# Mutating an antibody Fv against the ribonuclease P protein

The binder covers a patch of the bacterial ribonuclease P protein component made up of short stretches of strand, their adjoining loops and the ends of helices. The surface mixes charged side chains, aromatic rings and exposed backbone.

Target sequence: MKFETLKRKSDFSRVIKEGSCKRDKYLTLYIFKKAETFGLVRIGLGVSKKIGGAVLRNRIKRVLREALRKVEIKSYNNLDILILVKLDIVTASFLEIKNKLEYSLNSFLTGQL

Starting Fv, heavy and light chains: VH: EVQLQQSGPVLVKPGASVKISCKASGYTFTIEYTHWVRQSNGKSLEWIGRIYPKTGKTSYKHNFKDKASLTVDKSSSTAYMELHSLTSEDSAVYYCARDNLDYWGQGTTLTVSS VL: QAVVTQESALTTSPGETVTLTCRSSTGAITERRPANWVQEKPDHLFTGLIAGTKHRVPGVPARFSGSLIGDKAALTITGAQTEDEAIYFCALYHKDQYVFGGGTKLTVL

Co-folded model of the target and the binder:
Amino acid sequence: MKFETLKRKSDFSRVIKEGSCKRDKYLTLYIFKKAETFGLVRIGLGVSKKIGGAVLRNRIKRVLREALRKVEIKSYNNLDILILVKLDIVTASFLEIKNKLEYSLNSFLTGQL
Amino acid sequence: EVQLQQSGPVLVKPGASVKISCKASGYTFTIEYTHWVRQSNGKSLEWIGRIYPKTGKTSYKHNFKDKASLTVDKSSSTAYMELHSLTSEDSAVYYCARDNLDYWGQGTTLTVSS
Amino acid sequence: QAVVTQESALTTSPGETVTLTCRSSTGAITERRPANWVQEKPDHLFTGLIAGTKHRVPGVPARFSGSLIGDKAALTITGAQTEDEAIYFCALYHKDQYVFGGGTKLTVL
Repeated sequence: MKFETLKRKSDFSRVIKEGSCKRDKYLTLYIFKKAETFGLVRIGLGVSKKIGGAVLRNRIKRVLREALRKVEIKSYNNLDILILVKLDIVTASFLEIKNKLEYSLNSFLTGQL
Repeated sequence: EVQLQQSGPVLVKPGASVKISCKASGYTFTIEYTHWVRQSNGKSLEWIGRIYPKTGKTSYKHNFKDKASLTVDKSSSTAYMELHSLTSEDSAVYYCARDNLDYWGQGTTLTVSS
Repeated sequence: QAVVTQESALTTSPGETVTLTCRSSTGAITERRPANWVQEKPDHLFTGLIAGTKHRVPGVPARFSGSLIGDKAALTITGAQTEDEAIYFCALYHKDQYVFGGGTKLTVL
């Protein structure tokens, strides 16, 4: 999917406070659907220094961005998404990350479970 | 499938209040905005306001800010609009709609008659 | 204070292509200031057709498409059918609220 970077501190704060949160082995995911009619996805990535050095953190961010580009969303939604990485991410394959992100996002959009 | 089921028609006298319900199914109610719209005489549509069910945060068109009160019951996936101090000018069909106006309720006819 | 302007009525025939337009008084309709299209059929049946100017709502027939033409939003029905006889509203999302046009009555003869 196409997306831009979530940059403003107030937007991060809104996503955490007003969005829905899902947690799994690899990620904490915050999702906030904006009321705007323009189908723009903005994504923030958080990779703690506790996971490792700058080279590893940047590699993890690159893998997440590549996985997100291959995700297909069933909706035209305006989403602000914050993805916080857990240590166990280093054990996940690219396909595992991509499939988990796709499932989680589409579960939010279709609403049933 | 997405459905929005509204409460039935209402006949009231001027000065009364009324509460219209909108029960949602087939989607995650808490993370989707619910909008309220009315259709008065003729074919004009007027946006009233919206609510974000997870937080209850609302936004209203200026002229409805003292007329309408939007609430939700998250456990029943139901949105409510209360209309206050009704006059004959408030006689209309009232709709709830999901965000992006993609799915609409069937409408609730409100008649304010002396 | 925004005014959304649409044709009041259009007539077409089955199989023809018809285009409805939507213009804002407060500036051009753009990717960042999009339009939505909603259909009203008899008995107050409202259905969303197009969101975000060009995105067809799931389940809407492929003959409906949305686009920009200059500074206007457009709804095109390619191969109109008799069941497409309806009123079509344009809605703009601007500063946290929707503003509706007056609607276009489409007659299919």

All structures and binding outcomes here are computational estimates, and none has been measured. Numbering runs sequentially along each chain and follows no antibody scheme. Binder residues are marked heavy or light, and each step is made on, and compared with, the baseline, meaning the best design so far.

## Step 1: heavy Y52H

Heavy Y52H, in CDR-H2, makes predicted binding stronger and enters the baseline. The tyrosine lies against target Glu18 and Phe32 and hydrogen-bonds to the Glu18 backbone, whereas the histidine only grazes these residues and target Lys33.

The gains appear in CDR-H1: heavy Tyr27 and Thr30 use their backbones to hydrogen-bond with target Thr110 and Ser20, respectively, and heavy Thr28 settles against target Phe108. Some packing on target Glu18, Phe38 and Tyr76 is lost elsewhere. The smaller ring may let the neighbouring loop seat better.

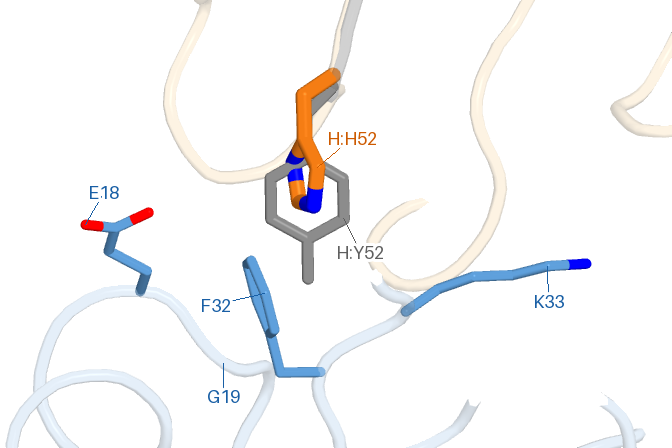
Heavy Y52H, with the old side chain in gray, the new one in orange, and target Glu18, Gly19, Phe32 and Lys33 in blue. Each close-up shows one of several predicted models, with close polar atoms joined by dashes; the description keeps to bonds found in a majority of the models.

## Step 2: heavy I31M

With heavy I31M in CDR-H1, predicted binding is far weaker, so the baseline stands. The isoleucine fits against a hydrophobic cluster of target Ile31, Phe108 and Leu109. The methionine variant cannot be placed reliably, leaving no new contacts to interpret. Since methionine is also nonpolar, the site plausibly depends on isoleucine's compact, branched shape.

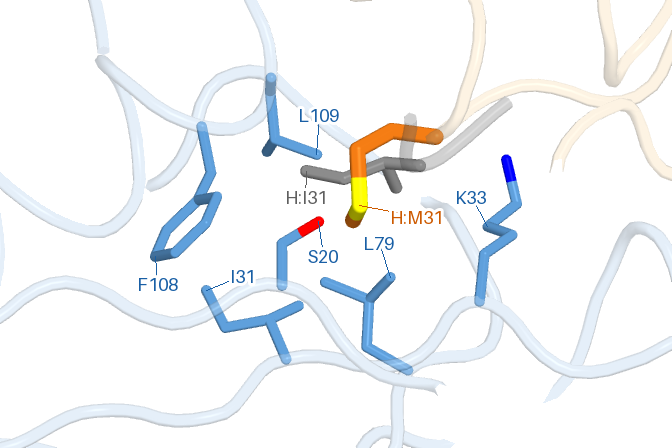
Heavy I31M beside target Ser20, Ile31, Phe108 and Leu109.

## Step 3: heavy P53N and K54N

Together, heavy P53N and K54N give far stronger predicted binding, and both CDR-H2 mutations are carried forward. Heavy position 53 makes no lasting target contact before or after. Heavy Lys54 touches target Gly19 and bonds to its backbone, while the shorter asparagine bonds to the backbones of both target Glu18 and Gly19.

Heavy Tyr33 also gains hydrogen bonds to the target backbone at Lys33 and Ala35 and packing on target Lys34, though the heavy Thr30 backbone loses its bond to target Ser20. Removing the proline may relax the loop, but neither mutation is tested alone.

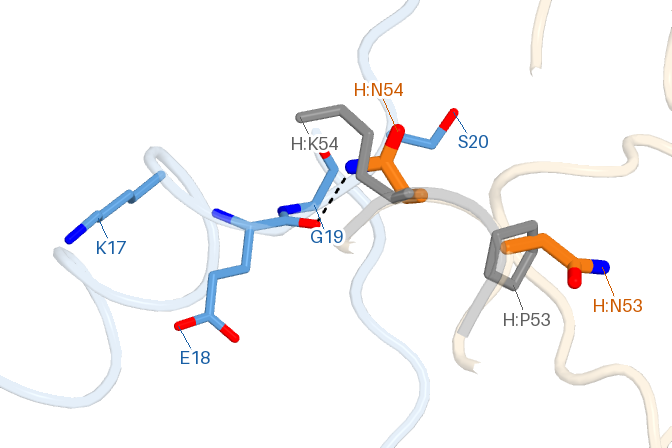
Heavy P53N and K54N with target Lys17, Glu18, Gly19 and Ser20.

## Step 4: heavy I31P and light D96V

Heavy I31P with light D96V leaves predicted binding far weaker, and neither is kept. The proline contacts target Ser20 in place of the hydrophobic cluster, and heavy Thr28 loses its bond to the target Gly111 backbone. In CDR-L3, light Val96 rests on target Ala35, which the aspartate only skims, and packing around target Tyr76 increases. The disturbance to CDR-H1 probably outweighs these gains.

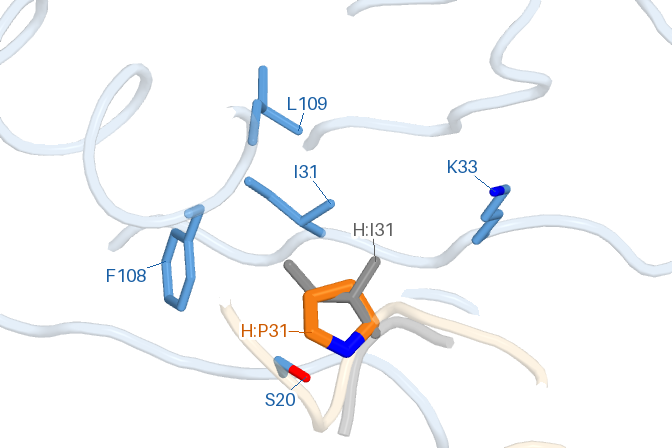
Heavy I31P with target Ser20, Ile31, Phe108 and Leu109.

## Step 5: heavy T28I and D99R

For heavy T28I plus D99R, predicted binding is weaker, and the baseline is unchanged. Heavy Ile28 touches target Phe108 and Gly111 but lacks threonine's hydrogen bonds to their backbones. Heavy Ile31 also loses contact with target Ile31.

In CDR-H3, heavy Arg99 reaches along the target loop, contacting Ala35 and Thr37 and bonding to Asn77 and the Lys34 and Glu36 backbones. However, it replaces aspartate's salt bridge to target Lys33 with a nearby like charge. Either mutation could account for the decline.

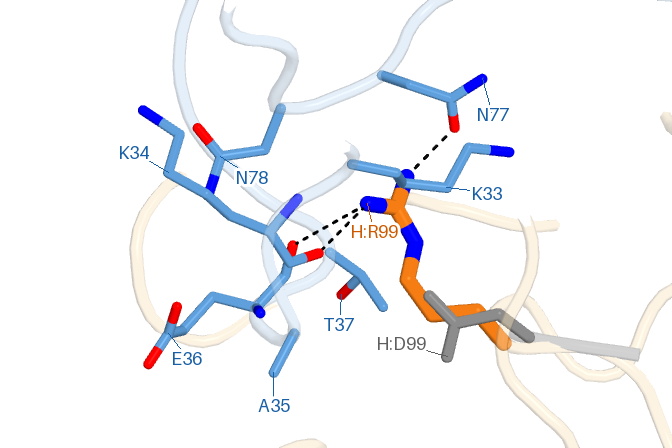
Heavy D99R alongside target Lys33 through Thr37, Asn77 and Asn78.

## Step 6: heavy T28L

On its own, heavy T28L weakens predicted binding and is set aside. Leucine preserves the packing on target Phe108 but loses the hydrogen bonds to the target backbone at Phe108 and Gly111. A restored bond from the heavy Thr30 backbone to target Ser20 does not make up the difference. This suggests that the threonine hydroxyl matters, and that its removal also contributes in step 5.

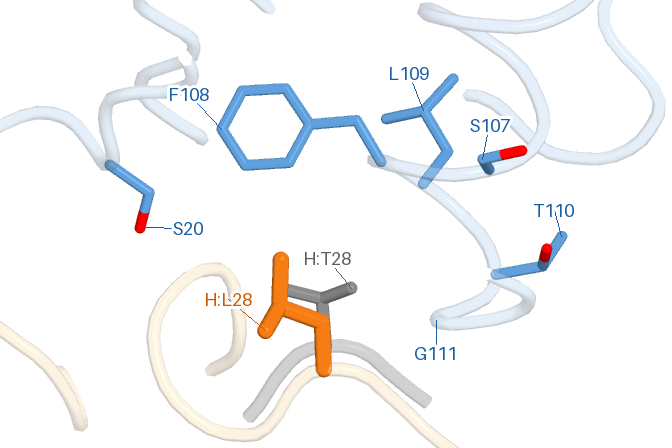
Heavy T28L near target Ser20 and Ser107 through Gly111.

## Step 7: heavy I31N and light H55N

When heavy I31N is paired with light H55N, predicted binding is far weaker, and both are dropped. Heavy Asn31 bonds to target Ser20 and still touches Phe108, but leaves the rest of the target cluster. In CDR-L2, light position 55 moves from target Phe38 to Tyr76.

The binder shifts, gaining contacts at target Ala35, Phe38 and Tyr76 while heavy Thr28 lets go of target Phe108 and heavy Thr30 of target Ser20. A polar amide seems poorly suited to the nonpolar cluster.

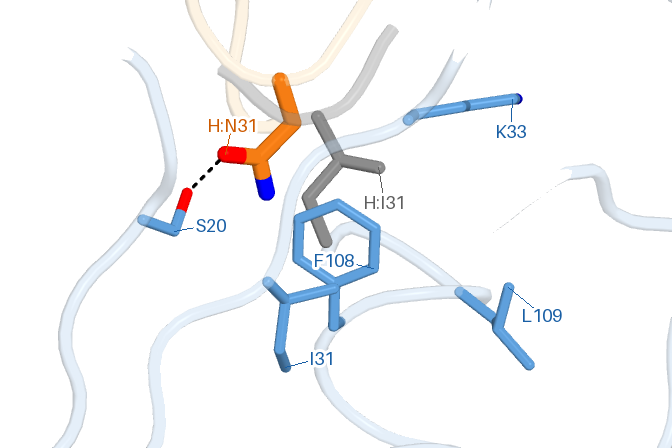
Heavy I31N with target Ser20, Ile31, Phe108 and Leu109.

## Step 8: light P34R

Light P34R, in CDR-L1, leaves predicted binding about the same, and the baseline keeps proline. The proline only brushes target Thr37, while arginine lies against target Phe38 and bonds to its backbone. The added contacts bring no clear benefit, perhaps because ordering a long, flexible side chain has a cost.

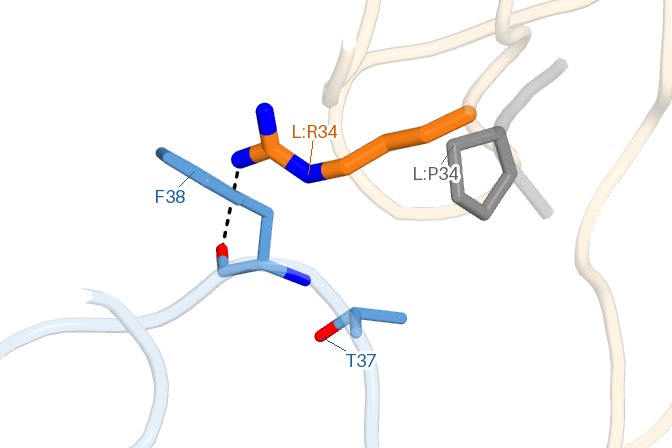
Light P34R next to target Thr37 and Phe38.

## Step 9: heavy Y33E and light H55L

Combining heavy Y33E with light H55L makes predicted binding far weaker, so neither goes forward. In the baseline, heavy Tyr33 stretches along target Lys33, Lys34 and Ala35 and bonds to that backbone, while light His55 meets target Phe38. No dependable arrangement emerges for the variant. Losing the tyrosine is the likelier cause, given its broader role, but the pair does not isolate it.

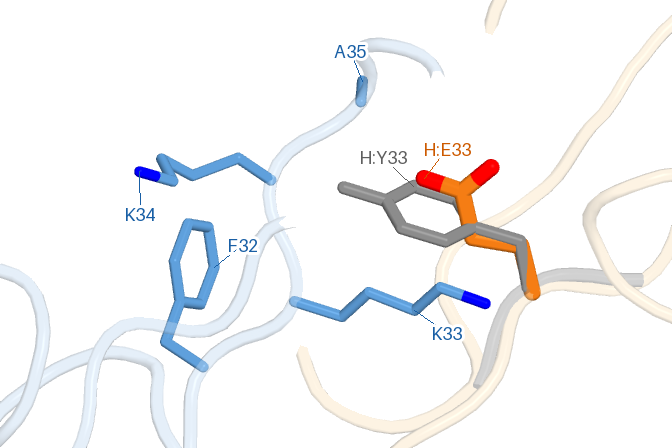
Heavy Y33E laid onto the baseline pose, with target Phe32 through Ala35.

## Step 10: heavy I31Y and light A51L

Heavy I31Y and light A51L yield far weaker predicted binding and are discarded. Light position 51, in the framework, has no persistent target contact in either form. Heavy Tyr31 keeps target Phe108 but trades target Ile31 and Leu109 for Ser20 and Lys22. The binder moves, and heavy Thr28 and Thr30 lose their holds on target Phe108 and Ser20. The ring appears too bulky for the space that isoleucine fills.

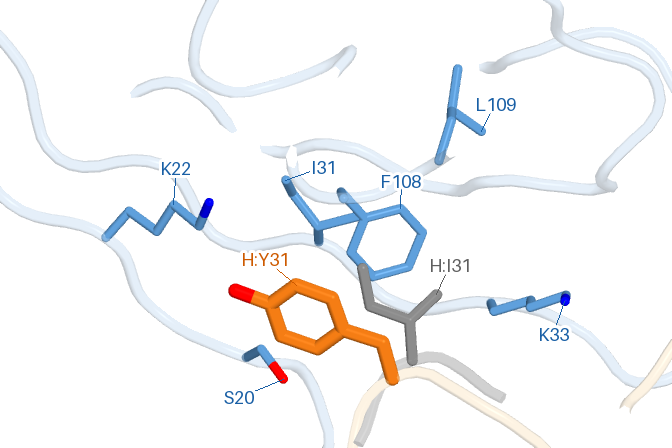
Heavy I31Y among target Ser20, Lys22, Ile31, Phe108 and Leu109.

## Step 11: heavy I31N and light Y93F

With heavy I31N and light Y93F, predicted binding is far weaker, and the baseline holds. Heavy Asn31 exchanges hydrophobic packing for hydrogen bonds to target Ser20 and the Phe108 backbone. In CDR-L3, light Phe93 stays on target Thr37 but loses tyrosine's bond to the target Ala35 backbone and its contact with target Glu36. Both mutations may hurt, although the resemblance to step 7 points toward heavy I31N.

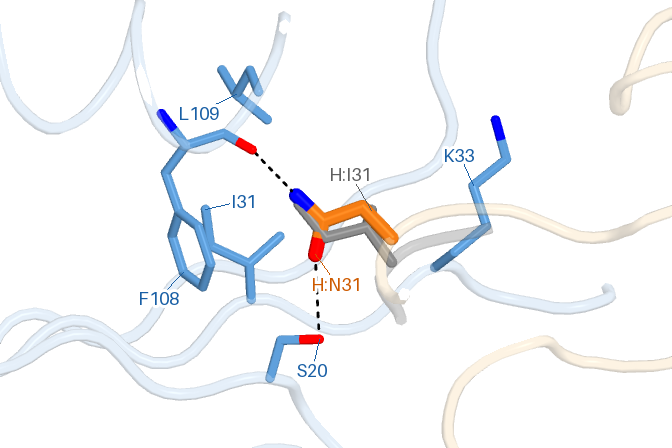
Heavy I31N shown against target Ser20, Ile31, Lys33, Phe108 and Leu109.

## Step 12: heavy T30N and Y33F

Heavy T30N with Y33F results in weaker predicted binding, and the pair is not retained. Heavy position 30 still bonds to target Ser20, now through its backbone. Heavy Phe33 preserves the ring's packing but loses the hydrogen bonds to the target backbone at Lys33 and Ala35. Although heavy His52 picks up a bond to the target Lys33 backbone, the missing tyrosine hydroxyl is a plausible cause.

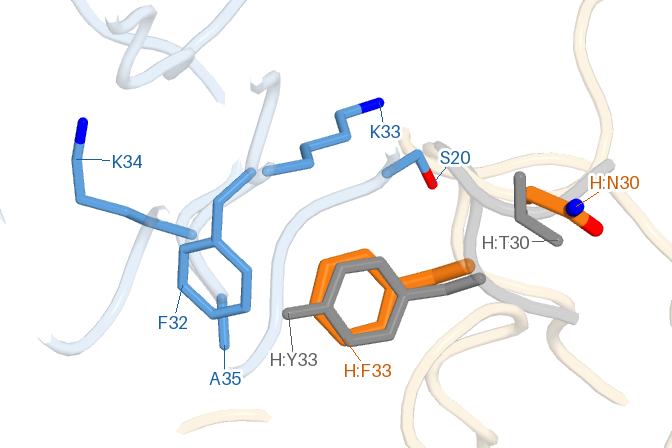
Heavy T30N and Y33F with target Ser20 and Phe32 through Ala35.

## Step 13: heavy Y27E and light G52P

After heavy Y27E and light G52P, predicted binding is far weaker, so both are reverted. Heavy Tyr27 sits at the fringe of target Thr110 and Gly111, whereas glutamate forms a salt bridge with target Lys22. Light position 52, in CDR-L2, swaps a faint contact with target Phe38 for faint ones with Thr37 and Tyr76.

Heavy Thr28 now touches target Thr110, having lost its packing on target Phe108 and its backbone hydrogen bonds there and at Gly111. The salt bridge may draw CDR-H1 out of place, though the proline could also contribute.

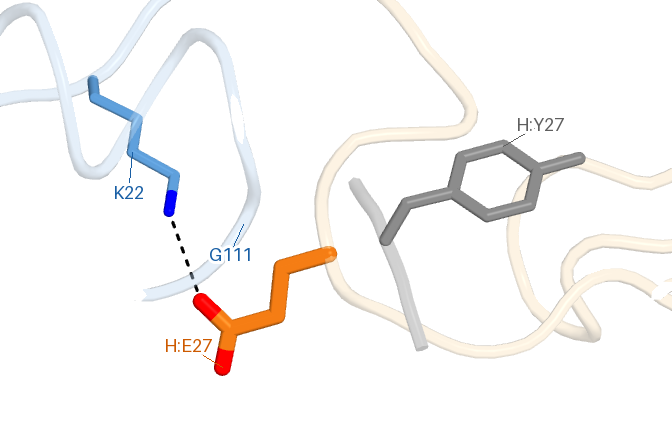
Heavy Y27E with target Lys22 and Gly111, the old binder laid onto the new pose.

## Step 14: light K54S and H55N

Light K54S and H55N leave predicted binding essentially unchanged, and the baseline stays. Light position 54 has no stable target contact either way, and light position 55 again switches from target Phe38 to Tyr76. This tolerance supports heavy I31N as the main liability in step 7.

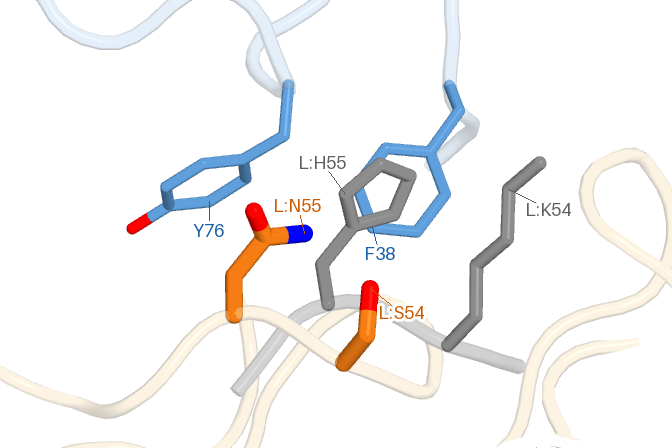
Light K54S and H55N with target Phe38 and Tyr76.

## Step 15: light P34E

Light P34E gives weaker predicted binding and is not adopted. Proline and glutamate both make only glancing contact with target Thr37, so the contacts do not explain the result. Because arginine is tolerated here, the negative charge is a likelier problem than the loss of proline.

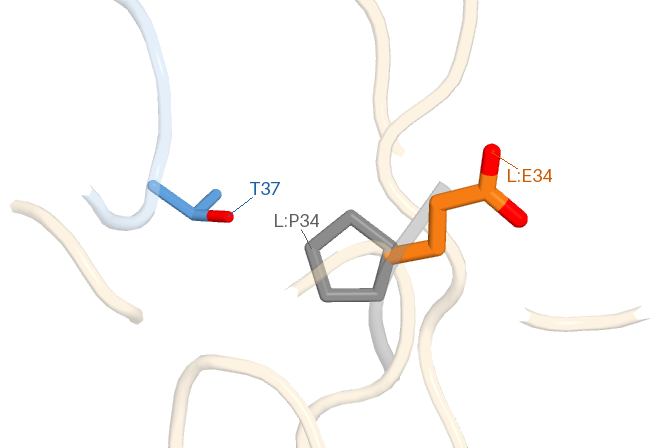
Light P34E beside target Thr37.

## Step 16: heavy D99Y and light G52V

With heavy D99Y and light G52V, predicted binding is stronger, and both join the baseline. Heavy Tyr99 gives up the salt bridge to target Lys33 but lies across target Lys33, Lys34, Ala35, Thr37 and Asn77, bonding to the target backbone at Lys34 and Glu36. It has much the same reach as the arginine of step 5, without the like charge.

Light Val52 presses on target Tyr76, whereas glycine only grazes target Phe38. Heavy Ile31 gains contact with target Lys33 and heavy Asn100 with target Tyr76, while light Arg32 replaces light His55 on target Phe38. Fuller packing probably explains the gain, but the share of each mutation is unknown.

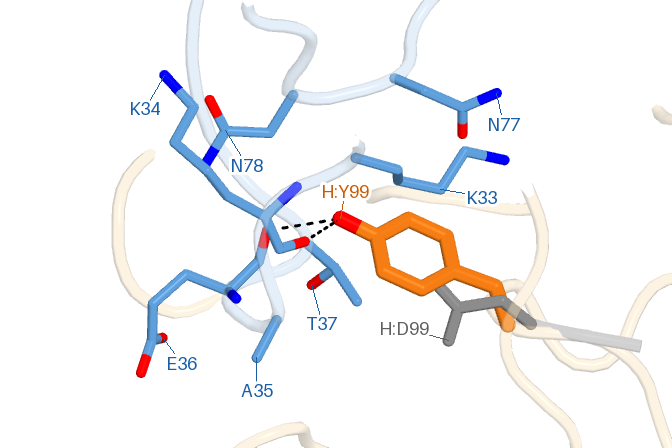
Heavy D99Y with target Lys33 through Thr37, Asn77 and Asn78.

## The resulting design

The best design carries heavy Y52H, P53N, K54N and D99Y and light G52V. Its predicted binding is far stronger than that of the starting Fv, and its interface is modelled with confidence.

Final sequences: VH: EVQLQQSGPVLVKPGASVKISCKASGYTFTIEYTHWVRQSNGKSLEWIGRIHNNTGKTSYKHNFKDKASLTVDKSSSTAYMELHSLTSEDSAVYYCARYNLDYWGQGTTLTVSS VL: QAVVTQESALTTSPGETVTLTCRSSTGAITERRPANWVQEKPDHLFTGLIAVTKHRVPGVPARFSGSLIGDKAALTITGAQTEDEAIYFCALYHKDQYVFGGGTKLTVL

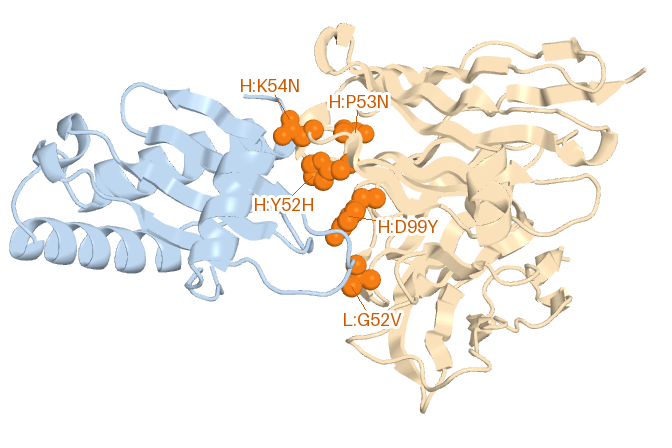
The whole final complex, with the target in pale blue, the binder in pale orange and side chains that differ from the start as orange spheres.

## What this target wants from a binder

The predictions favor a closely fitted CDR-H1. That means a compact, branched isoleucine at heavy 31 against target Ile31, Phe108 and Leu109, with hydroxyl-bearing heavy Thr28 and Tyr33 bonding to exposed target backbone. In CDR-H2 they favor the smaller histidine ring at heavy 52 and the asparagine pair at heavy 53 and 54, with the latter bonding to the target backbone at Glu18 and Gly19.

They also favor, as a pair, a large neutral tyrosine at heavy 99 along target Lys33 through Thr37 and a small hydrophobic valine at light 52 against target Tyr76. Heavy Glu32 supplies a salt bridge to target Lys33, and light Tyr93 covers target Ala35 through Thr37.

The predictions argue against flexible, polar, bulky or proline replacements at heavy 31, hydroxyl loss at heavy 28 and probably heavy 33, and glutamate at light 34. With less certainty, they also disfavor glutamate at heavy 27 and a positive charge beside target Lys33. In these models, new contacts elsewhere do not compensate for unseating CDR-H1.